# Shaping a nanobody against a HicA-family toxin

The starting design was a 123-residue nanobody, and it sat against a bacterial addiction module toxin of the HicA family. Every structure and every change in binding described here came from computation, and none was measured.

Target sequence: MSDCSGRTGQELSRALEKIGFRVLRRRDEYLYLRHPDGRSTTVPTRDGERIGPGLLALILRDCELWRRQLAELL

Starting nanobody: QVQLQESGGGLVQAGGSLRLSCAASERIDGNYLVGWFRQAPGREREFLAQINTGTDRTYYAESVKDRTTISRDNAKNTVYLEMNNLNADDTGIYFCAAQPLSFSAGDEGPEYWGQGTQVTVSS

This is the structural model for those sequences.
């Protein structure tokens, strides 16, 4: 498991903000993030929930981000 | 499993250009993020450029954006890196990498890495 495993949506959201994503919408269970260059993703933020590998892969796909780059931001 | 083979490295004079190729063992003409990284002696591996093989959208590290081009040839299943106006700081091992963008795997999707090709810039 990479250094990205076991992270919460809040942790992932903060990492994405470091590279220019901005939270555009907040819901009780989700954040919608968008980069000025047009990339966007949705990050679940249910209290205490850890992001599973499948959803992490979708977030990386949406962000066009390498696992190693995300790991460095966490 | 994707195997990547870099080629085109070697000795280059300062002010010159490099042209690297990355051939893939499996089709990468969609659903991959393919990129180039480099590692100078004593430094961490540095991102240079990437291309989304499904959309051809490209991104470049700011430090090299003005002199770098990533491209691909779908027929040859190959991704290229071209970098101009080289200087000594460009010396290092250049790696091709691929990361699947497909969700259908349902797993942790690995990053695939080539073994690297050495580029040495002489003054």

Residues are numbered sequentially along each chain, with no antibody numbering scheme.

The nanobody surrounded the target's loop residue W66 with L33 from CDR1, Q50 from CDR2, A97, Q99 and E111 from CDR3, and framework F37. On one side, its R57 and Y59 met the target's D37 and R39. Elsewhere, its L101 rested on the target's helical R61, while F37, E111 and W113 met target R68. Each round edited the working design, the best so far, and was judged against it.

## Round 1: L33F+V34I+N52Y

With L33F+V34I+N52Y, the nanobody scored far below the starting design. L33 had packed against target E64, L65 and W66, while V34 only grazed W66 and N52 grazed E64. All three side chains grew, so crowding was plausible, but the variant had no reliable pose to confirm it.

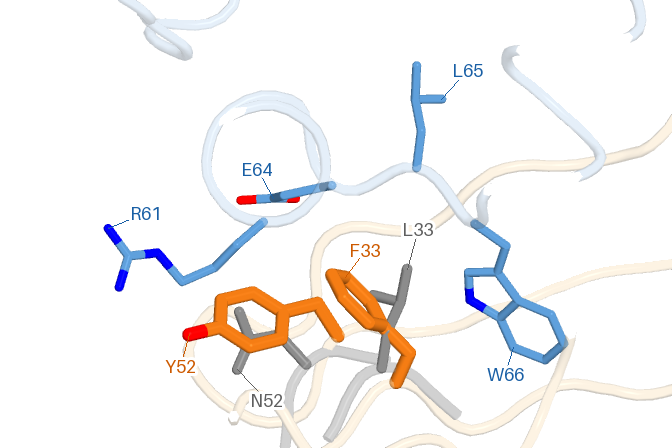
L33F and N52Y near target E64, L65 and W66, with old side chains in gray, new ones in orange and target residues in blue. These views use one predicted model apiece and draw its polar contacts as dashes; some don't hold up in repeat predictions, and the text doesn't count them.

## Round 2: L33P+G35A+A97L

L33P+G35A+A97L made binding less likely, by the model. Binder L33 and A97 had both lain against target W66, with G35 at its fringe. Proline may have strained the backbone, or the larger residues at 35 and 97 may have crowded the tryptophan. The pose was too uncertain to tell.

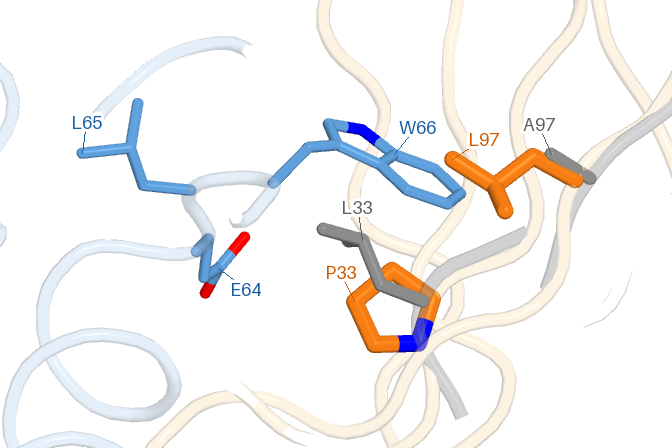
L33P and A97L by target E64, L65 and W66, with the variant laid onto the earlier pose.

## Round 3: N52T+Y59S+A98P

The modelled interaction got weaker with N52T+Y59S+A98P. Binder Y59 had packed and hydrogen-bonded with target D37 and R39, whereas N52 and A98 hardly reached the target. Serine lacks tyrosine's ring and reach, a possible cost, though no trustworthy pose emerged.

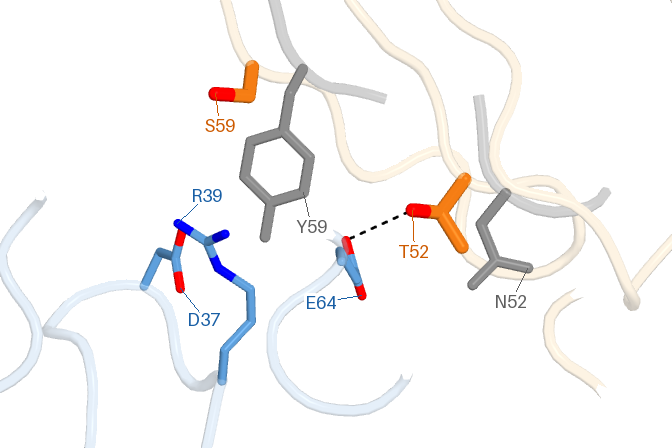
Y59S and N52T near target D37, R39 and E64.

## Round 4: R57Y+F103M

R57Y+F103M scored well below the working design and could not be placed with confidence. Binder R57 had made a salt bridge and a backbone hydrogen bond with target D37, despite lying near the like-charged R39. Tyrosine cannot keep that bridge, which may have mattered. F103 had held no steady contact.

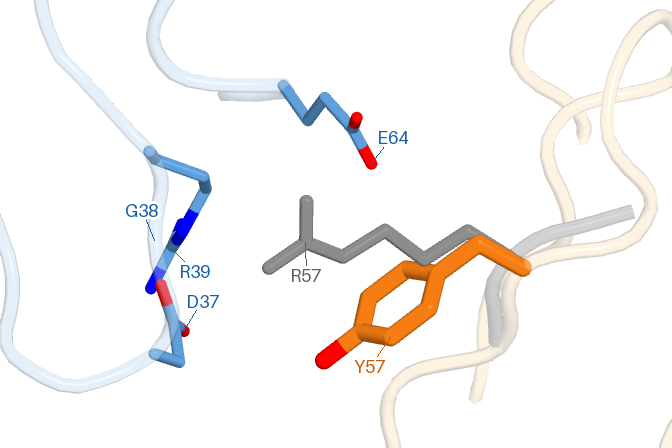
R57Y by target D37, R39 and E64, with the variant overlaid on the earlier pose.

## Round 5: Q50G+R57Y+F103W

By the model, Q50G+R57Y+F103W was far less likely to bind. Besides again removing the charge at binder position 57, it deleted the Q50 side chain, which had hydrogen-bonded to target W66 and the backbone of E64. Either loss could have hurt, but no dependable pose was available.

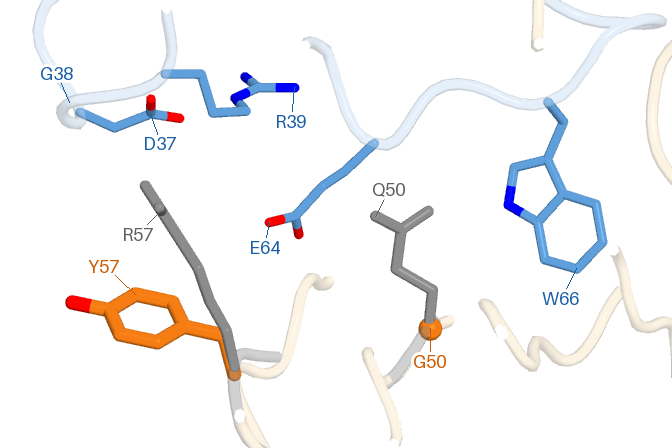
R57Y and Q50G near target D37, R39, E64 and W66, with the variant set onto the earlier pose.

## Round 6: L33V+Y59K+L101N

L33V+Y59K+L101N greatly weakened the modelled interaction, leaving the pose unresolved. On the binder, valine shortened the side chain facing target W66, lysine put a positive charge where Y59 had met target R39, and asparagine replaced the leucine on target R61. Any of these might have been responsible.

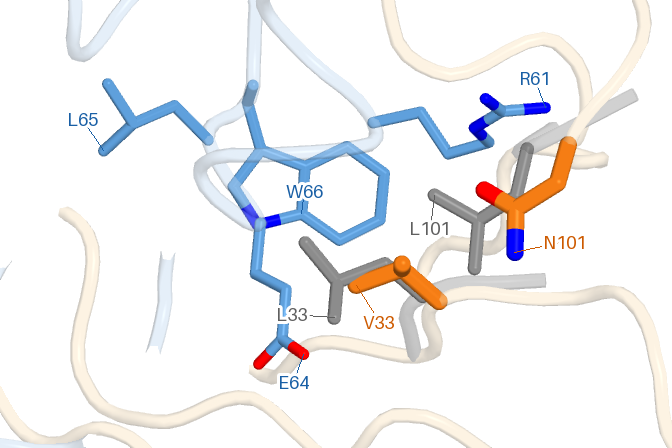
L33V and L101N beside target R61, E64, L65 and W66.

## Round 7: A97G+A98L

The pair A97G+A98L scored below the working design. Binder A97 had pressed its methyl group against target W66, which A98 only brushed. Glycine removed that methyl and leucine added bulk next door, perhaps disturbing the base of CDR3, although the placement was uncertain.

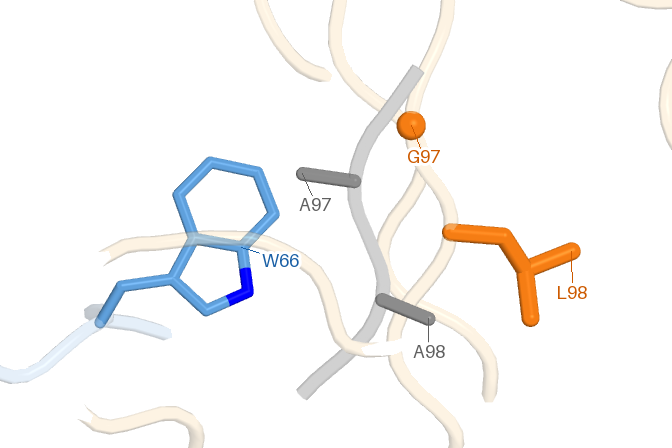
A97G and A98L next to target W66.

## Round 8: L33F+Y59I

L33F+Y59I left the nanobody much less likely to bind, by the model, and without a credible pose. Isoleucine could not supply the hydrogen bonds from binder Y59 to target D37 and R39, and phenylalanine again enlarged a residue facing target W66.

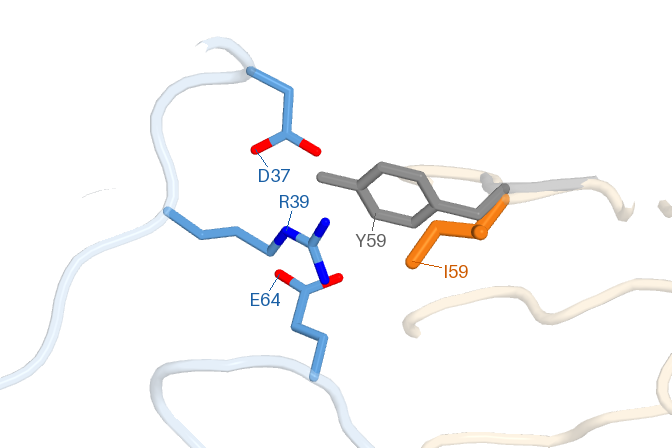
Y59I by target D37, R39 and E64, with the variant laid onto the earlier pose.

## Round 9: L33F+Y59F+A98T

A much weaker modelled interaction followed L33F+Y59F+A98T. Binder position 59 kept its ring but lost the hydroxyl suited to target D37 and R39. Again no pose was reliable. Every variant carrying L33F had fallen far, which made that edit a suspect, but it was never tested alone.

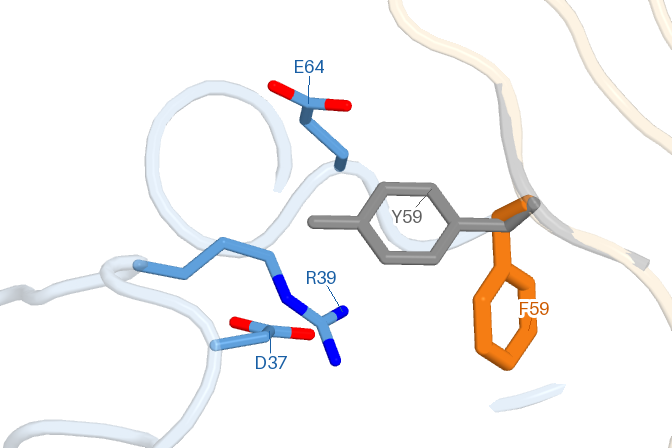
Y59F near target D37, R39 and E64, with the variant overlaid on the earlier pose.

## Round 10: N52S+D107T

N52S+D107T scored far below the working design and yielded no firm pose. Binder N52 had only skimmed target E64, and D107 had no lasting contact, so the contacts did not explain a drop this large.

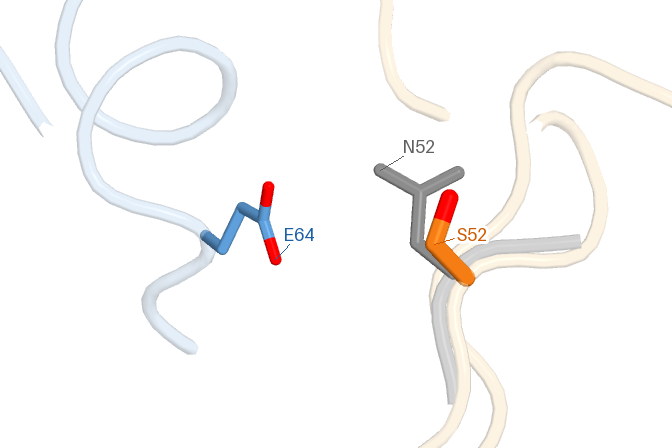
N52S beside target E64, with the variant set onto the earlier pose.

## Round 11: N52L+R57T

With N52L+R57T, binding became far less likely, by the model. Leucine put a nonpolar group near target E64, and threonine could not form binder R57's salt bridge to target D37. Both seemed poor matches for acidic partners, though the pose was doubtful. The starting design remained the working design.

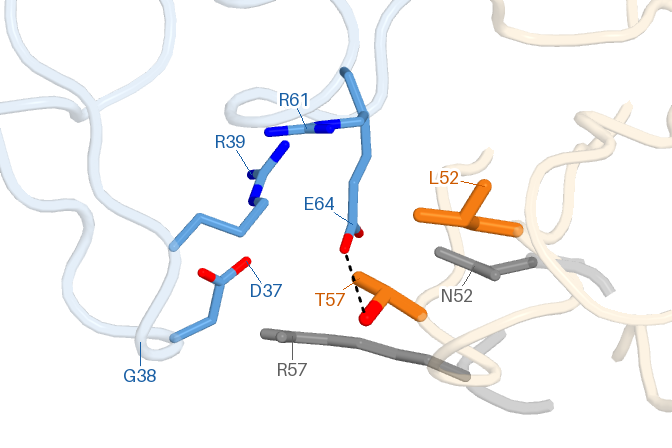
N52L and R57T near target D37, R39 and E64.

## Round 12: Q99M+G106P

Q99M+G106P scored above the working design and replaced it. Binder Q99 had hydrogen-bonded to the backbone of target L65 and R67. Methionine gave up those bonds but kept the packing on W66. P106 lay against target L58, where glycine had made no steady contact, and binder F103 now reached target R61.

The added nonpolar contact, perhaps with a stiffer CDR3, apparently outweighed the losses, which included binder E111's salt bridge and W113's packing with target R68. Neither edit could be credited alone.

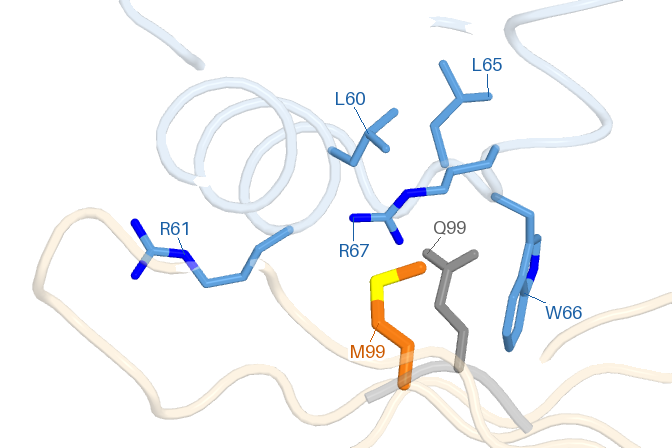
Q99M among target L60, R61, L65, W66 and R67.

## Round 13: S104P+E111G

The modelled interaction weakened with S104P+E111G. Binder E111 had packed on target W66 and R67, engaging R67 through both a salt bridge and a backbone hydrogen bond. Glycine kept none of this. P104 just grazed target L58, and binder F103 came away from target A57, L58 and R61. New packing between binder R57 and target R39 evidently did not compensate.

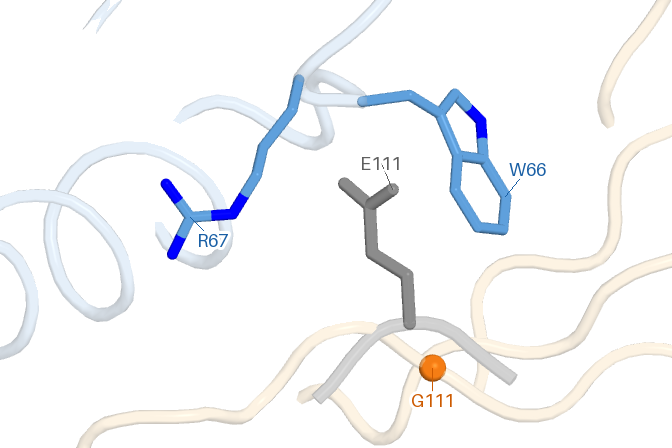
E111G beside target W66 and R67.

## Round 14: A105R+P106A

A105R+P106A scored about level with the working design and was not kept. Binder R105 packed on target G54 and L58, where alanine had only brushed L58, while A106 lost the proline's contact with L58. One contact may simply have offset the other.

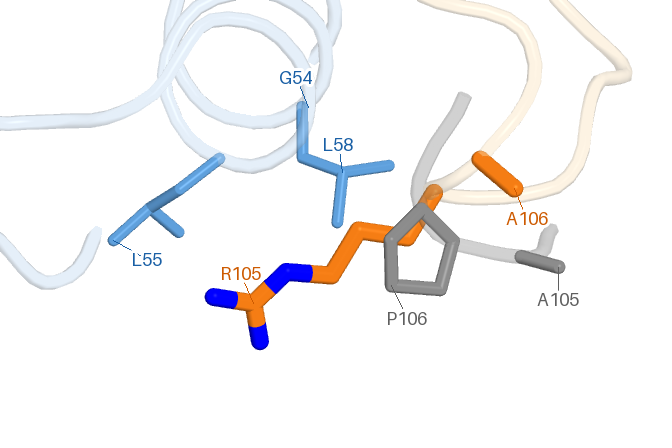
P106A and A105R near target G54, L55 and L58, with the old binder laid onto the new pose.

## Round 15: E108L+P110K

E108L+P110K was more likely to bind, by the model, and became the working design. Binder E108 had rested on target P53, whereas L108 packed against L58 and R61. Leucine suits both another leucine and the hydrocarbon stem of an arginine, so it plausibly helped, even as binder F103 left target A57 and P106 left L58. Position 110 had no steady contact before or after, but an indirect effect remained possible.

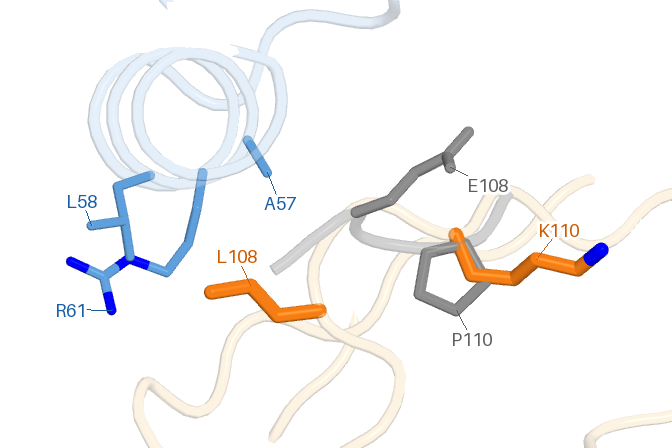
E108L and P110K with target A57, L58 and R61, the old binder laid onto the new pose.

## Round 16: L33R+E111Q

L33R+E111Q scored lower than the working design. Binder R33 gained hydrogen bonds to the backbone of target E64 and L65 but lost leucine's packing on W66. Q111 kept glutamate's contacts without its charge. Binder F37 also lost target R68, and N52 lost a hydrogen bond to target E64. The new polar bonds seemed a poor exchange for these losses.

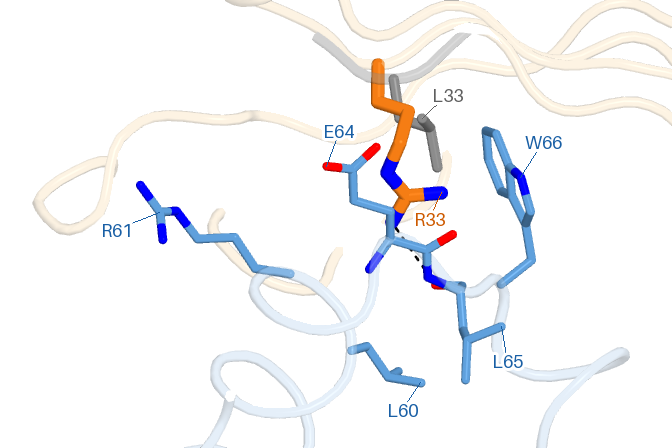
L33R among target R61, E64, L65 and W66.

## Round 17: P100N+F103I+A105S

The modelled interaction grew stronger with P100N+F103I+A105S, and all three edits were carried forward. Binder F103 had packed on target R61, and I103 covered L58 as well. N100 gave up proline's faint touch on R61, and position 105 stayed clear of the target.

Nearby, the backbone of binder L101 hydrogen-bonded to target R61, L108 reached target A57, and E111 formed a salt bridge with target R67. This suggested that CDR3 had settled more closely, though no single edit was isolated.

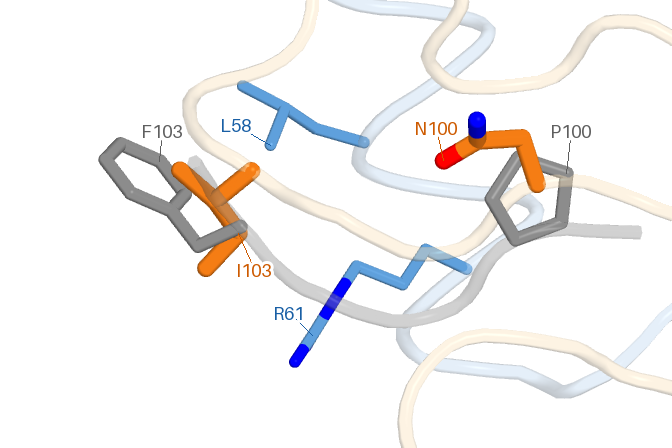
F103I and P100N near target L58 and R61.

## Round 18: V34I+M99R

V34I+M99R made the nanobody less likely to bind, by the model. Binder R99 still packed on target W66, adding contact with L60 and a hydrogen bond to the L65 backbone. However, binder L108 lost target A57 and W113 lost R68. The long, charged side chain may have shifted the fit. Position 34 only grazed W66 either way.

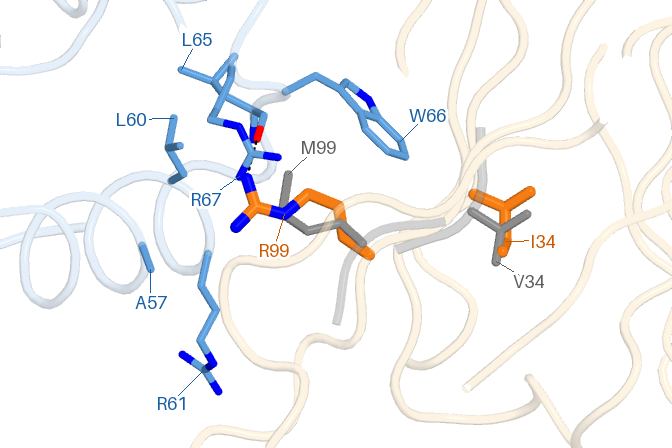
M99R and V34I near target L60, L65, W66 and R67.

## Round 19: L33I+V34W

L33I+V34W scored below the working design. Binder I33 packed on target E64 and W66 as leucine had, and W34 barely reached W66, like valine before it. The contacts left the drop unexplained, although a tryptophan might have strained the nanobody's own packing.

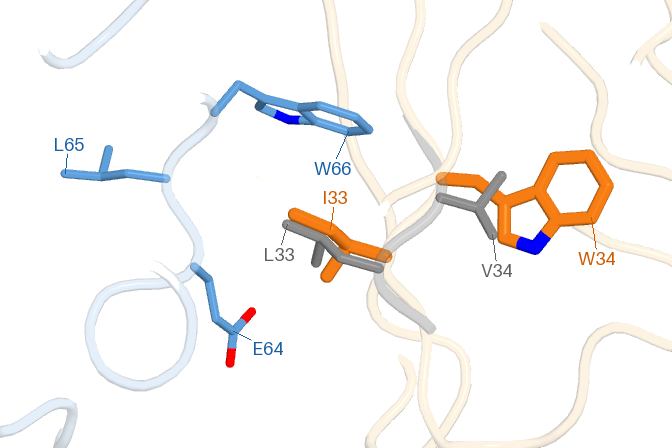
L33I and V34W beside target E64, L65 and W66.

## What this target wants from a binder

The best design came from round 17 and carried Q99M+P100N+F103I+A105S+G106P+E108L+P110K, all in CDR3. It scored far above the start, and its predicted interface was confident.

Final nanobody: QVQLQESGGGLVQAGGSLRLSCAASERIDGNYLVGWFRQAPGREREFLAQINTGTDRTYYAESVKDRTTISRDNAKNTVYLEMNNLNADDTGIYFCAAMNLSISSPDLGKEYWGQGTQVTVSS

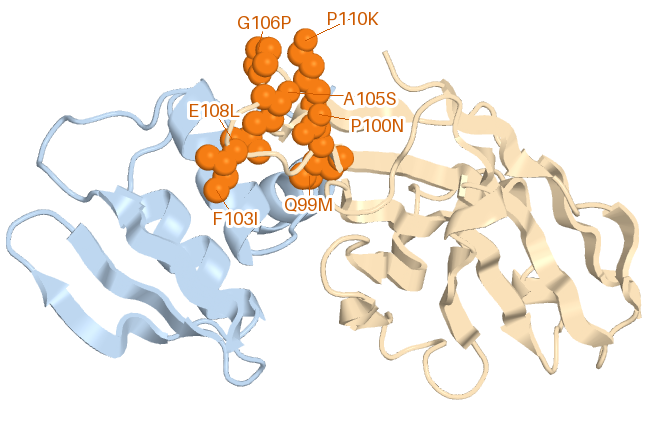
The whole final complex, with the target pale blue, the binder pale orange and side chains that differ from the start as orange spheres.

The predictions favored a largely nonpolar enclosure for target W66, built from binder L33, F37, F47, A97 and M99. Polar residues lined its edge: binder Q50 hydrogen-bonded to target W66 and the E64 backbone, and N52 to E64. They also favored aliphatic side chains at binder 101, 103 and 108, which together covered the target's helical A57, L58 and R61. Binder E111 supplied a negative charge for target R67, while F37 and W113 laid aromatic rings against R68.

The predictions argued against replacing binder L33, Q50, N52, A97 or E111, and against arginine at 33 or 99, where extra hydrogen bonds came with lost packing. Variants altering binder R57 or Y59 also scored lower, although those residues' bonds to target D37 were absent from the final model. Since edits always came in groups, these cautions apply most firmly to the combinations tried. Overall, the model preferred keeping the residues of CDR1 and CDR2 while extending CDR3's nonpolar contact along the target helix.